# Antibody variants against a DUF433 domain-containing protein

Target, a DUF433 domain-containing protein from the Bacteroidota/Chlorobiota group: MNYGAINIDYETMGGTPVFTGTRVPIQTLFDYIEGGDDLNEFLDDYPTVLKEVAIQVLEMAKKTLTNEKMLYENFAG

Starting antibody Fv, numbered sequentially along each chain: VH: QVQLQESGPGLVKPSQTLSLTCSFSGFSGHTSLHDWGWIRQPSGKGLEWLAYIDTYGNTEYNPSLKSRLTISKDTSKNQVSLKITSVTAADTAVYFCARMTPEAIAYWGQGTLVTVSS VL: DIQMTQSTSSLSASVGDRVTITCRASQRIDDALAWYQQKPGKAVKLLIYYADKLESGVPSRFSGSGSGTDYTLTISSLQQEDFATYFCQQAWDYPWTFGQGTKLEIK

Backbone model:
Amino acid sequence: MNYGAINIDYETMGGTPVFTGTRVPIQTLFDYIEGGDDLNEFLDDYPTVLKEVAIQVLEMAKKTLTNEKMLYENFAG
Amino acid sequence: QVQLQESGPGLVKPSQTLSLTCSFSGFSGHTSLHDWGWIRQPSGKGLEWLAYIDTYGNTEYNPSLKSRLTISKDTSKNQVSLKITSVTAADTAVYFCARMTPEAIAYWGQGTLVTVSS
Amino acid sequence: DIQMTQSTSSLSASVGDRVTITCRASQRIDDALAWYQQKPGKAVKLLIYYADKLESGVPSRFSGSGSGTDYTLTISSLQQEDFATYFCQQAWDYPWTFGQGTKLEIK
């Protein structure tokens, strides 16, 4: 299943969501940011991930988190 | 400047436990976010991947060594360690620590020779 | 376990030659393939990852190609410093496994 910048292949890596065209988990980007490293540090460490693809993932998260309906549907309980 | 340095006993007797430590420095980011592993090379032979530990502490081991392997990390000391129990002459090799990603073994240490002999 | 085969164990070549080293996986690994250079007394060096991506700082005379099960490392014009042993490695599934190595020697 492909979501543009995100790919999920249940035959590989247990279906872990990865950046399309790589084996790098989407979660790794957020781990870096949450752990105090920036986007450039992540891109340097995982060079198969293109900057524009990483930005697309961040934009997907941003659109979800800044949409009032999506927030209520997913996080209000 | 990225450095990985293995430290080990050099000589170990059969049936004992081999303990190795890798100290790493020079990485620009938080090393607690990195994945680490160990590889070995018996004299005149090929490379054998041994173990992997991820940022969450999840581990993967080469099944050919069965349950003899333990990898662990101490992020406060910038160290990763490997233990191999019940060693035999077949465990004589140069041991490398490494920084790993899901796609490659990105940085390797210089290696340390361990000899298992009576 | 995925077996990686480098059919050539040693290869003689001269400075300036084009050299190819091949690697075959026992099953499809879909570009999850890396190449390494090993010289005595030096740390092993990553050259190529994900089949054809050049590691930062590696000279552009090195290139990787292939797909599925068949992969190739090419050195377009061999230099004195390129005499070493070269290993392929699959990163598709655990345990990660290496080819037996190809030693590149001066002719």

All structures and binding outcomes here are predictions from modeled complexes, and none has been measured.

1. Would you keep the VL Ala91→Arg design or drop it? Drop it; predicted binding suffers badly, so the starting design remains the incumbent, the best so far. Ala91, in CDR-L3, hydrogen-bonds through its backbone to target Arg23. With arginine, the complex cannot be modeled reliably. A long, positive side chain is probably unwelcome so near another arginine.

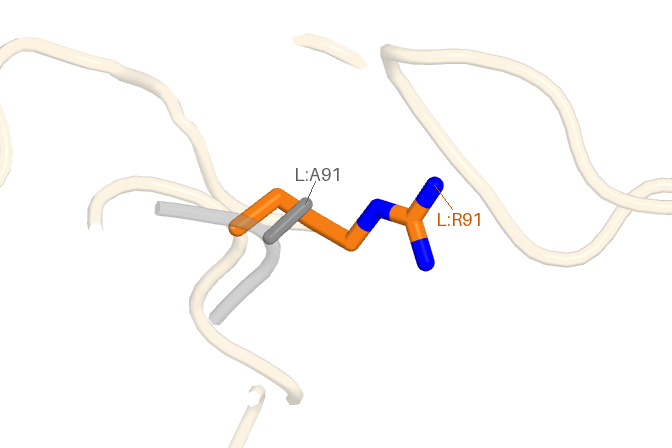
VL Ala91→Arg, with the old side chain gray and the new one orange; target residues, blue in other close-ups, are too distant to appear. Each close-up shows one of several predicted models, with close polar atoms joined by dashes; the text goes by what most predictions agree on, which may be fewer bonds.

2. Suppose someone swapped in VH His30→Ser. Would that be an upgrade for binding? No, a large predicted downgrade. This CDR-H1 histidine lies against target loop residues Gly36 and Asp37 and hydrogen-bonds to Asp37 and the Gly35 backbone. The serine design yields no trustworthy binding arrangement, perhaps because serine is too short to span that patch.

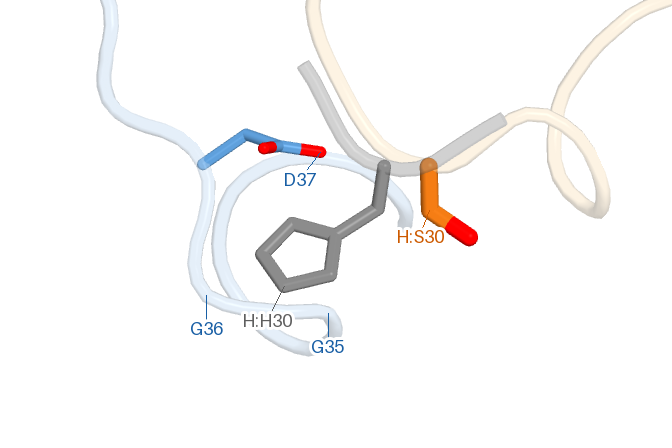
VH His30→Ser beside target Gly35, Gly36 and Asp37.

3. I'm deciding whether to order VH His30→Leu. Does it bind better or worse than the incumbent? Far worse, by prediction, and its placement on the target is uncertain. Leucine offers bulk but cannot make histidine's side-chain hydrogen bonds. Together with serine, it suggests that this position needs both reach and polarity.

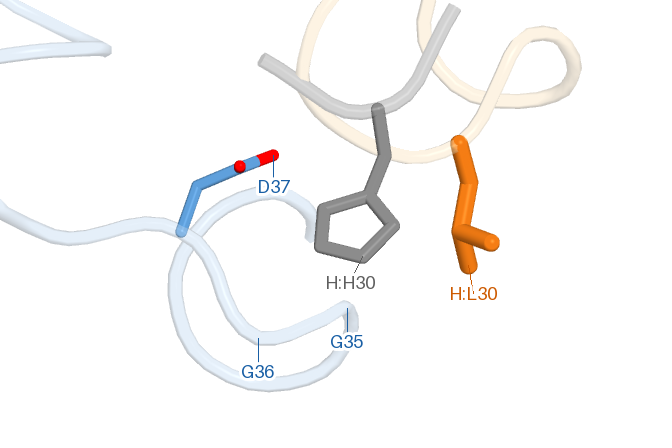
VH His30→Leu beside target Gly35, Gly36 and Asp37.

4. Would you keep or drop VH Ser28→Asn? Drop it; computed binding falls sharply. Ser28, in CDR-H1, hydrogen-bonds to target Glu41. Asparagine can also donate hydrogen bonds, so the geometry of the small hydroxyl may matter, though there is no dependable model of the new complex to check.

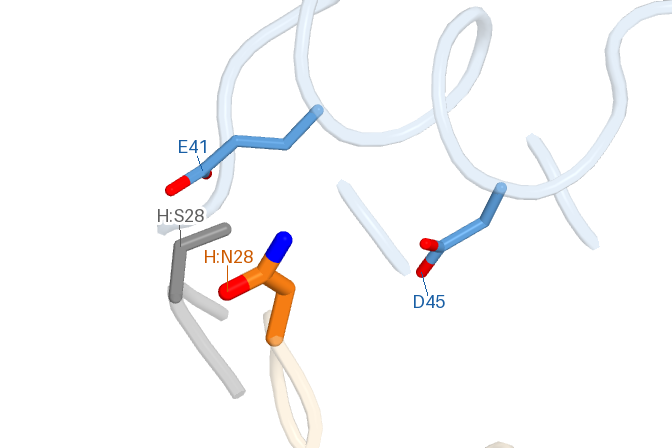
VH Ser28→Asn with target Glu41 and Asp45.

5. Suppose VH His34→Lys were swapped in. Would that be an upgrade? Yes, a predicted upgrade, and it becomes the incumbent. The CDR-H1 histidine only grazes target Tyr32 and Asp45, whereas lysine forms a salt bridge with Asp45. VH Arg99 now rests against Asp45, giving up its own salt bridge there and its hydrogen bond to Tyr32, and VH His30 loses its bond to target Gly35. A flexible, positive side chain at this acidic helix apparently outweighs those losses.

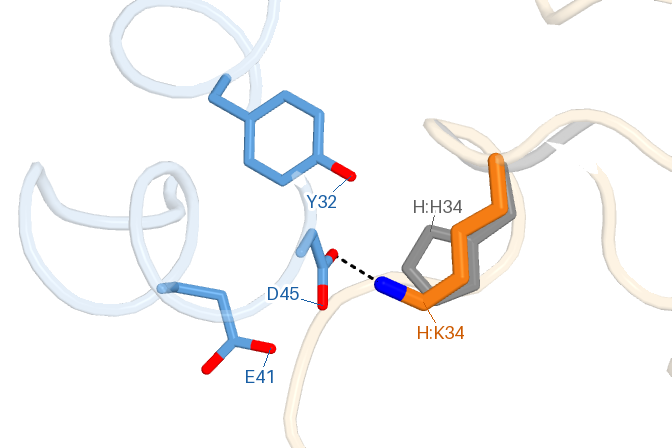
VH His34→Lys with target Tyr32, Glu41 and Asp45.

6. If I order VH Ser28→Tyr, should I expect better or worse binding than the incumbent's? Worse; predicted binding drops. Serine's hydrogen bond to target Glu41 gives way to a glancing contact, and VH Gly29 loses its backbone bond to Glu41, although VH His30 regains its bond to target Gly35. Serine again seems to fit Glu41 best. Size alone is not the explanation, since the smaller asparagine fares badly too.

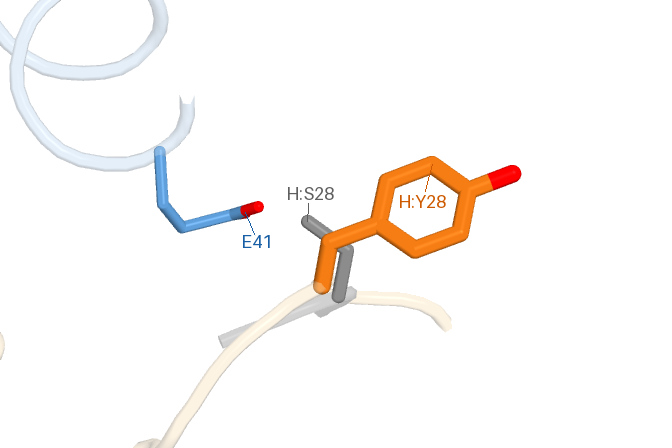
VH Ser28→Tyr next to target Glu41.

7. Is VH Tyr56→Arg one to keep or to drop? Keep it; modeled binding improves, and it joins VH Lys34 in the incumbent. The CDR-H2 tyrosine touches and hydrogen-bonds to target Gln27 and Asp31. Arginine retains all of this except the hydrogen bond to Asp31. Meanwhile, VH Thr55 settles against Asp31 and VH Arg99 recovers its salt bridge with target Asp45. Positive charge near the acidic Asp31 plausibly helps, as may these neighboring adjustments.

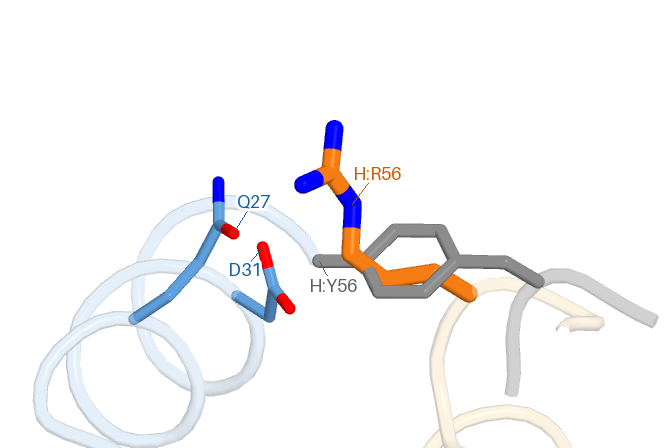
VH Tyr56→Arg with target Gln27 and Asp31.

8. Suppose someone made the mutation VH Glu103→Asp. Would binding get an upgrade? No, the prediction is a steep downgrade. From CDR-H3, glutamate contacts target Arg23 and Thr48, hydrogen-bonding to Thr48 and the Arg23 backbone. Aspartate holds on to Thr48 alone, and VL Tyr50 also loses contact with Arg23. The charge is unchanged, so the likely problem is a side chain too short to bridge these target loops.

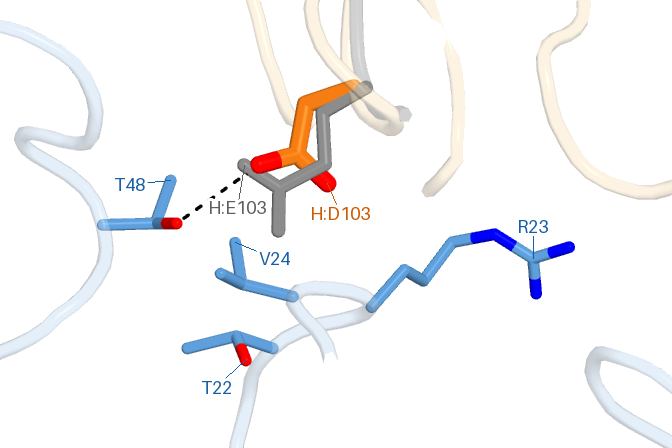
VH Glu103→Asp among target Thr22, Arg23, Val24 and Thr48.

9. I'm considering an order for VH Glu103→Trp. How does it compare with the incumbent? It is expected to bind much worse. Glutamate's links to target Arg23 and Thr48 give way to a complex too uncertain to interpret. A bulky, neutral ring presumably cannot replace a slender hydrogen-bond acceptor of suitable length.

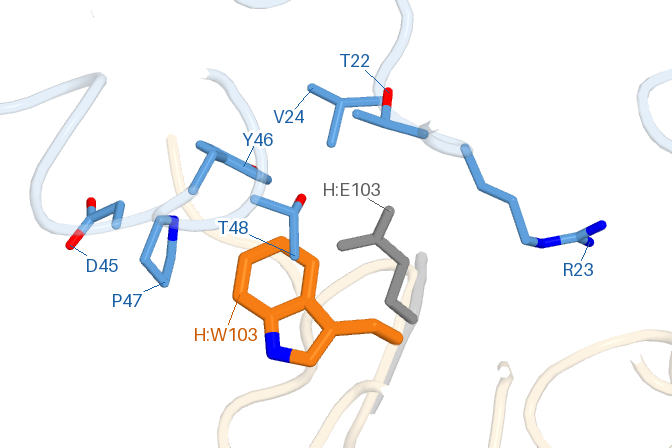
VH Glu103→Trp with nearby target residues, including Arg23, Tyr46, Pro47 and Thr48.

10. Would you keep the VH Leu33→Phe design or drop it? Drop it; predicted binding suffers greatly. Leucine, in CDR-H1, nestles against target Tyr32, Gly35 and Asp37, and phenylalanine also reaches Asp31. However, VH Thr55 and Arg56 stop packing against Asp31, though Thr55 gains a hydrogen bond to it. VH Arg99 trades its bond to the target Asp45 backbone for one to Tyr46. The ring may crowd its neighbors, so touching more of the target need not help.

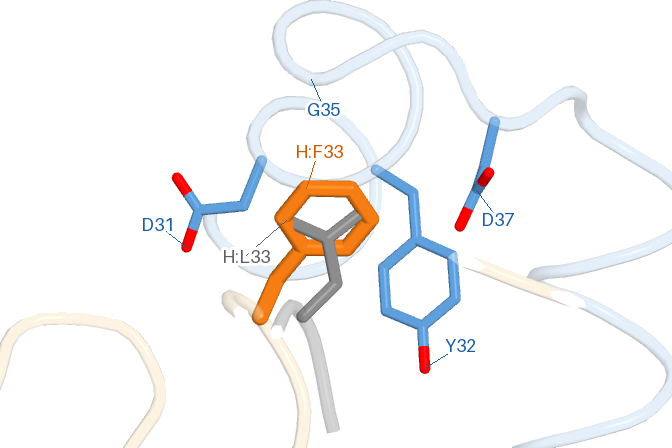
VH Leu33→Phe with target Asp31, Tyr32, Gly35 and Asp37.

11. Would swapping in VH Thr55→Ser be an upgrade? No, more of a wash in the prediction, so threonine stays. Without the methyl group, this CDR-H2 residue only brushes target Asp31. VH Arg56 also eases off Asp31, while VH Arg99 gains a hydrogen bond to target Tyr46. The lost packing appears either minor or compensated.

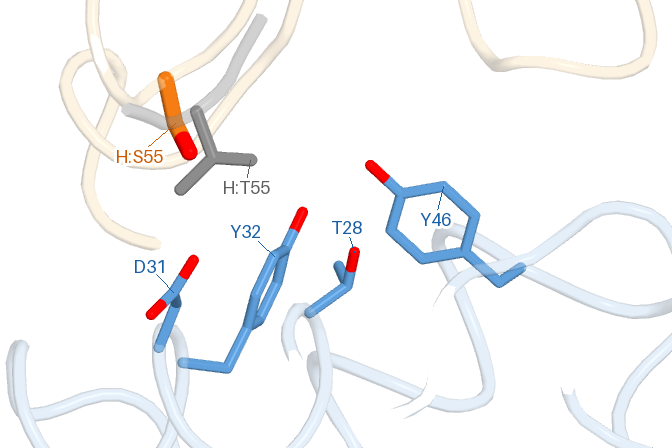
VH Thr55→Ser with target Thr28, Asp31, Tyr32 and Tyr46.

12. I'm weighing whether to order VH Gly29→Ala. Does it bind better or worse than the incumbent? Much worse, as computed. This CDR-H1 glycine skims target Asp37 and Glu41, and alanine makes a backbone hydrogen bond to Glu41. Yet VH His30 parts from target Gly36, VH Thr55 from target Asp31, and VH Arg99 loses its salt bridge with target Asp45. Glycine may permit a loop shape that supports the wider interface.

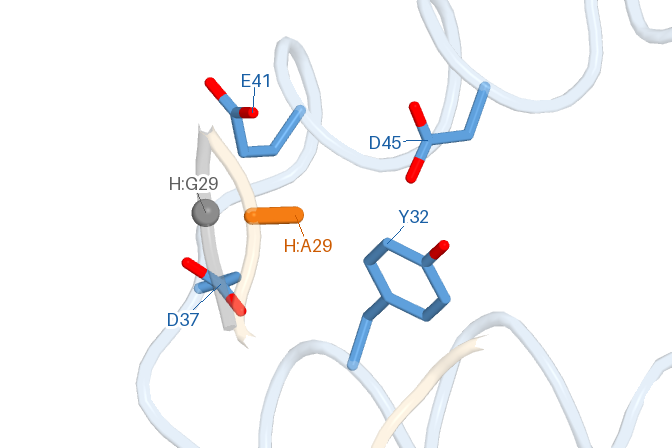
VH Gly29→Ala with target Tyr32, Asp37, Glu41 and Asp45.

13. Would you keep or drop VL Trp92→Tyr? Either way; predicted binding hardly shifts, and the incumbent retains tryptophan. At this CDR-L3 position, tyrosine exchanges packing against target Thr12 for a hydrogen bond to the target Glu11 backbone. Both aromatic residues bond to target Arg23 through their own backbone, which may explain the tolerance.

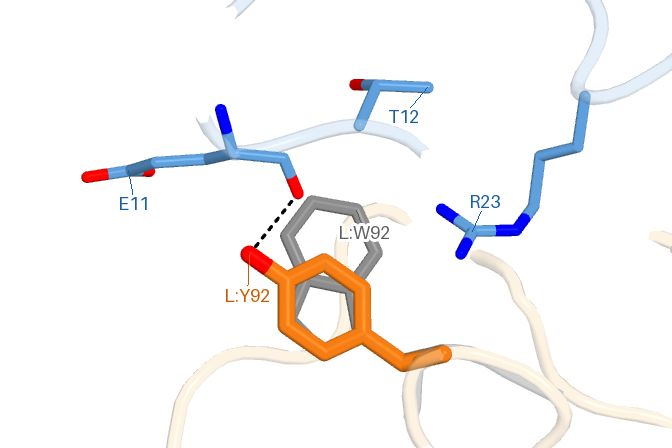
VL Trp92→Tyr with target Glu11, Thr12 and Arg23.

14. Suppose someone introduced VL Arg28→Tyr. Would that be an upgrade? No, it is modeled as a wash and is not carried forward. Neither residue makes lasting contact with the target from this CDR-L1 position. VH Arg56 loses its hydrogen bond to target Gln27, seemingly at little cost.

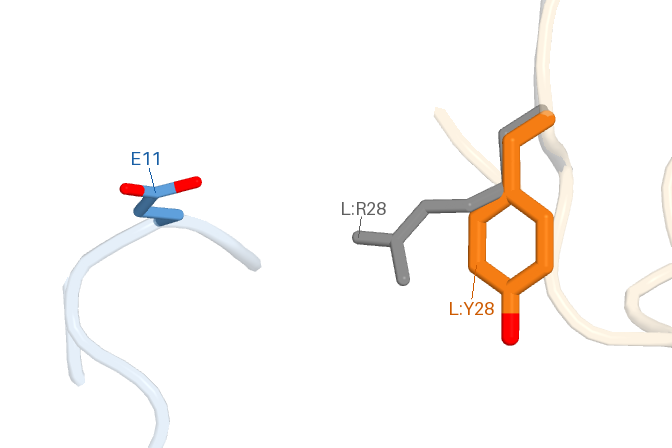
VL Arg28→Tyr with target Glu11.

15. Before I order VH Pro102→Leu, is it better or worse than the incumbent? Worse; expected binding drops. The CDR-H3 proline sits against target Arg23 and Tyr46, while leucine meets Pro25 instead. VH Arg99 gains a hydrogen bond to target Tyr32 but loses one to the Asp45 backbone. Proline's compact, rigid ring probably suits this stretch of the loop better.

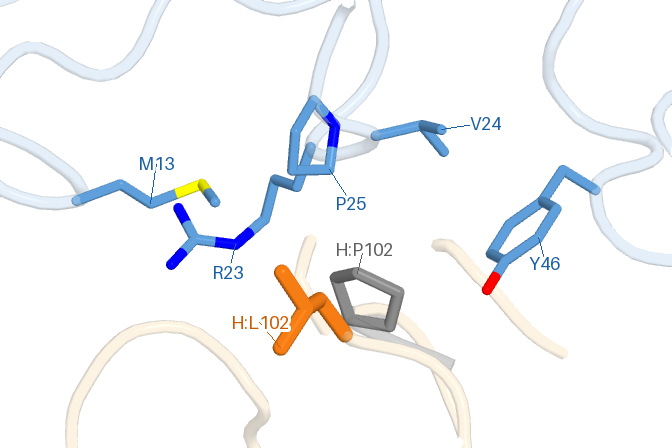
VH Pro102→Leu among target Met13, Arg23, Val24, Pro25 and Tyr46.

16. Should VL Tyr49→Phe be kept or dropped? Either would do; computed binding is about the same, and tyrosine stays. Both rings lie against target Pro47 and Thr48 from this framework position, suggesting that the hydroxyl adds little.

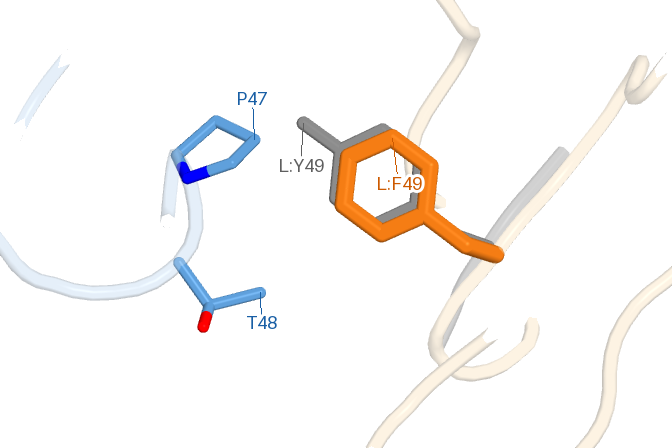
VL Tyr49→Phe beside target Pro47 and Thr48.

17. Suppose someone swapped in VH Ala104→Met. Would that be an upgrade for binding? Yes, a predicted upgrade, giving a new incumbent. Alanine has no consistent contact with the target, but methionine extends from CDR-H3 to target Pro47. VH Arg99 gains a hydrogen bond to target Tyr32, while VH Arg56 loses its bond to target Gln27 and VH Pro102 moves off target Tyr46. The added nonpolar contact is a likely source of the gain.

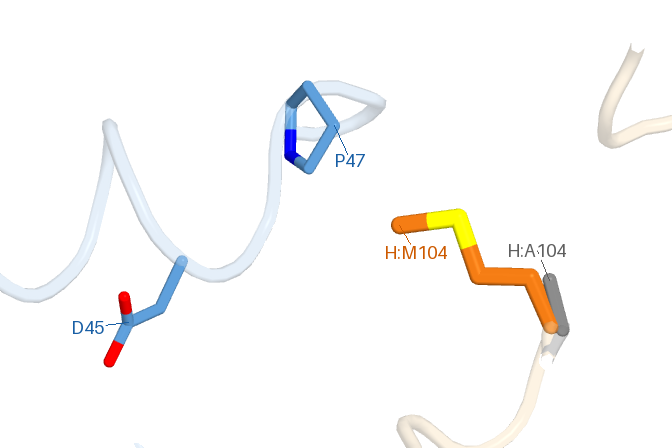
VH Ala104→Met with target Asp45 and Pro47.

Which design comes out best overall? It combines VH His34→Lys, Tyr56→Arg and Ala104→Met. It is predicted to bind far better than the starting design, and its interface is modeled with confidence.

Its sequence is: VH: QVQLQESGPGLVKPSQTLSLTCSFSGFSGHTSLKDWGWIRQPSGKGLEWLAYIDTRGNTEYNPSLKSRLTISKDTSKNQVSLKITSVTAADTAVYFCARMTPEMIAYWGQGTLVTVSS VL: DIQMTQSTSSLSASVGDRVTITCRASQRIDDALAWYQQKPGKAVKLLIYYADKLESGVPSRFSGSGSGTDYTLTISSLQQEDFATYFCQQAWDYPWTFGQGTKLEIK

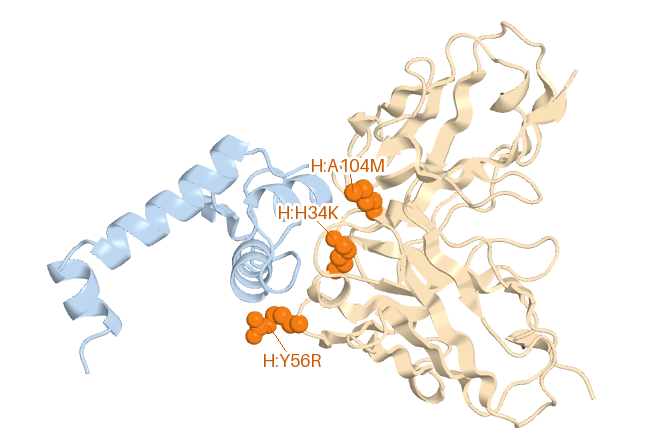
The whole final complex, with the target pale blue, the binder pale orange and the side chains that differ from the start as orange spheres.

What, then, does this target want from a binder? Along its acidic helices, the predictions favor long, positive side chains: in the best design, VH Lys34 and Arg99 form salt bridges with target Asp45, and VH Arg56 with target Asp31. Nearby they favor a closely fitted CDR-H1, with the small hydroxyl of VH Ser28 at target Glu41, glycine at VH 29, the polar ring of VH His30 at target Asp37, and the moderate bulk of VH Leu33 against target Tyr32.

At the target's loops, the predictions favor VH Glu103 bridging target Arg23 and Thr48, with VH Pro102 and the backbones of VL Ala91 and Trp92 also engaging Arg23. VH Thr101 meets target Tyr46, while nonpolar VH Met104 and an aromatic ring at VL 49 cover target Pro47.

Conservative mutations at VH 55, VL 49 and VL 92 look tolerable, as does tyrosine at VL 28. The predictions argue against shortening VH Glu103 or making it aromatic, enlarging VH Ser28, Gly29 or Leu33, replacing VH His30 or Pro102, and placing arginine at VL 91.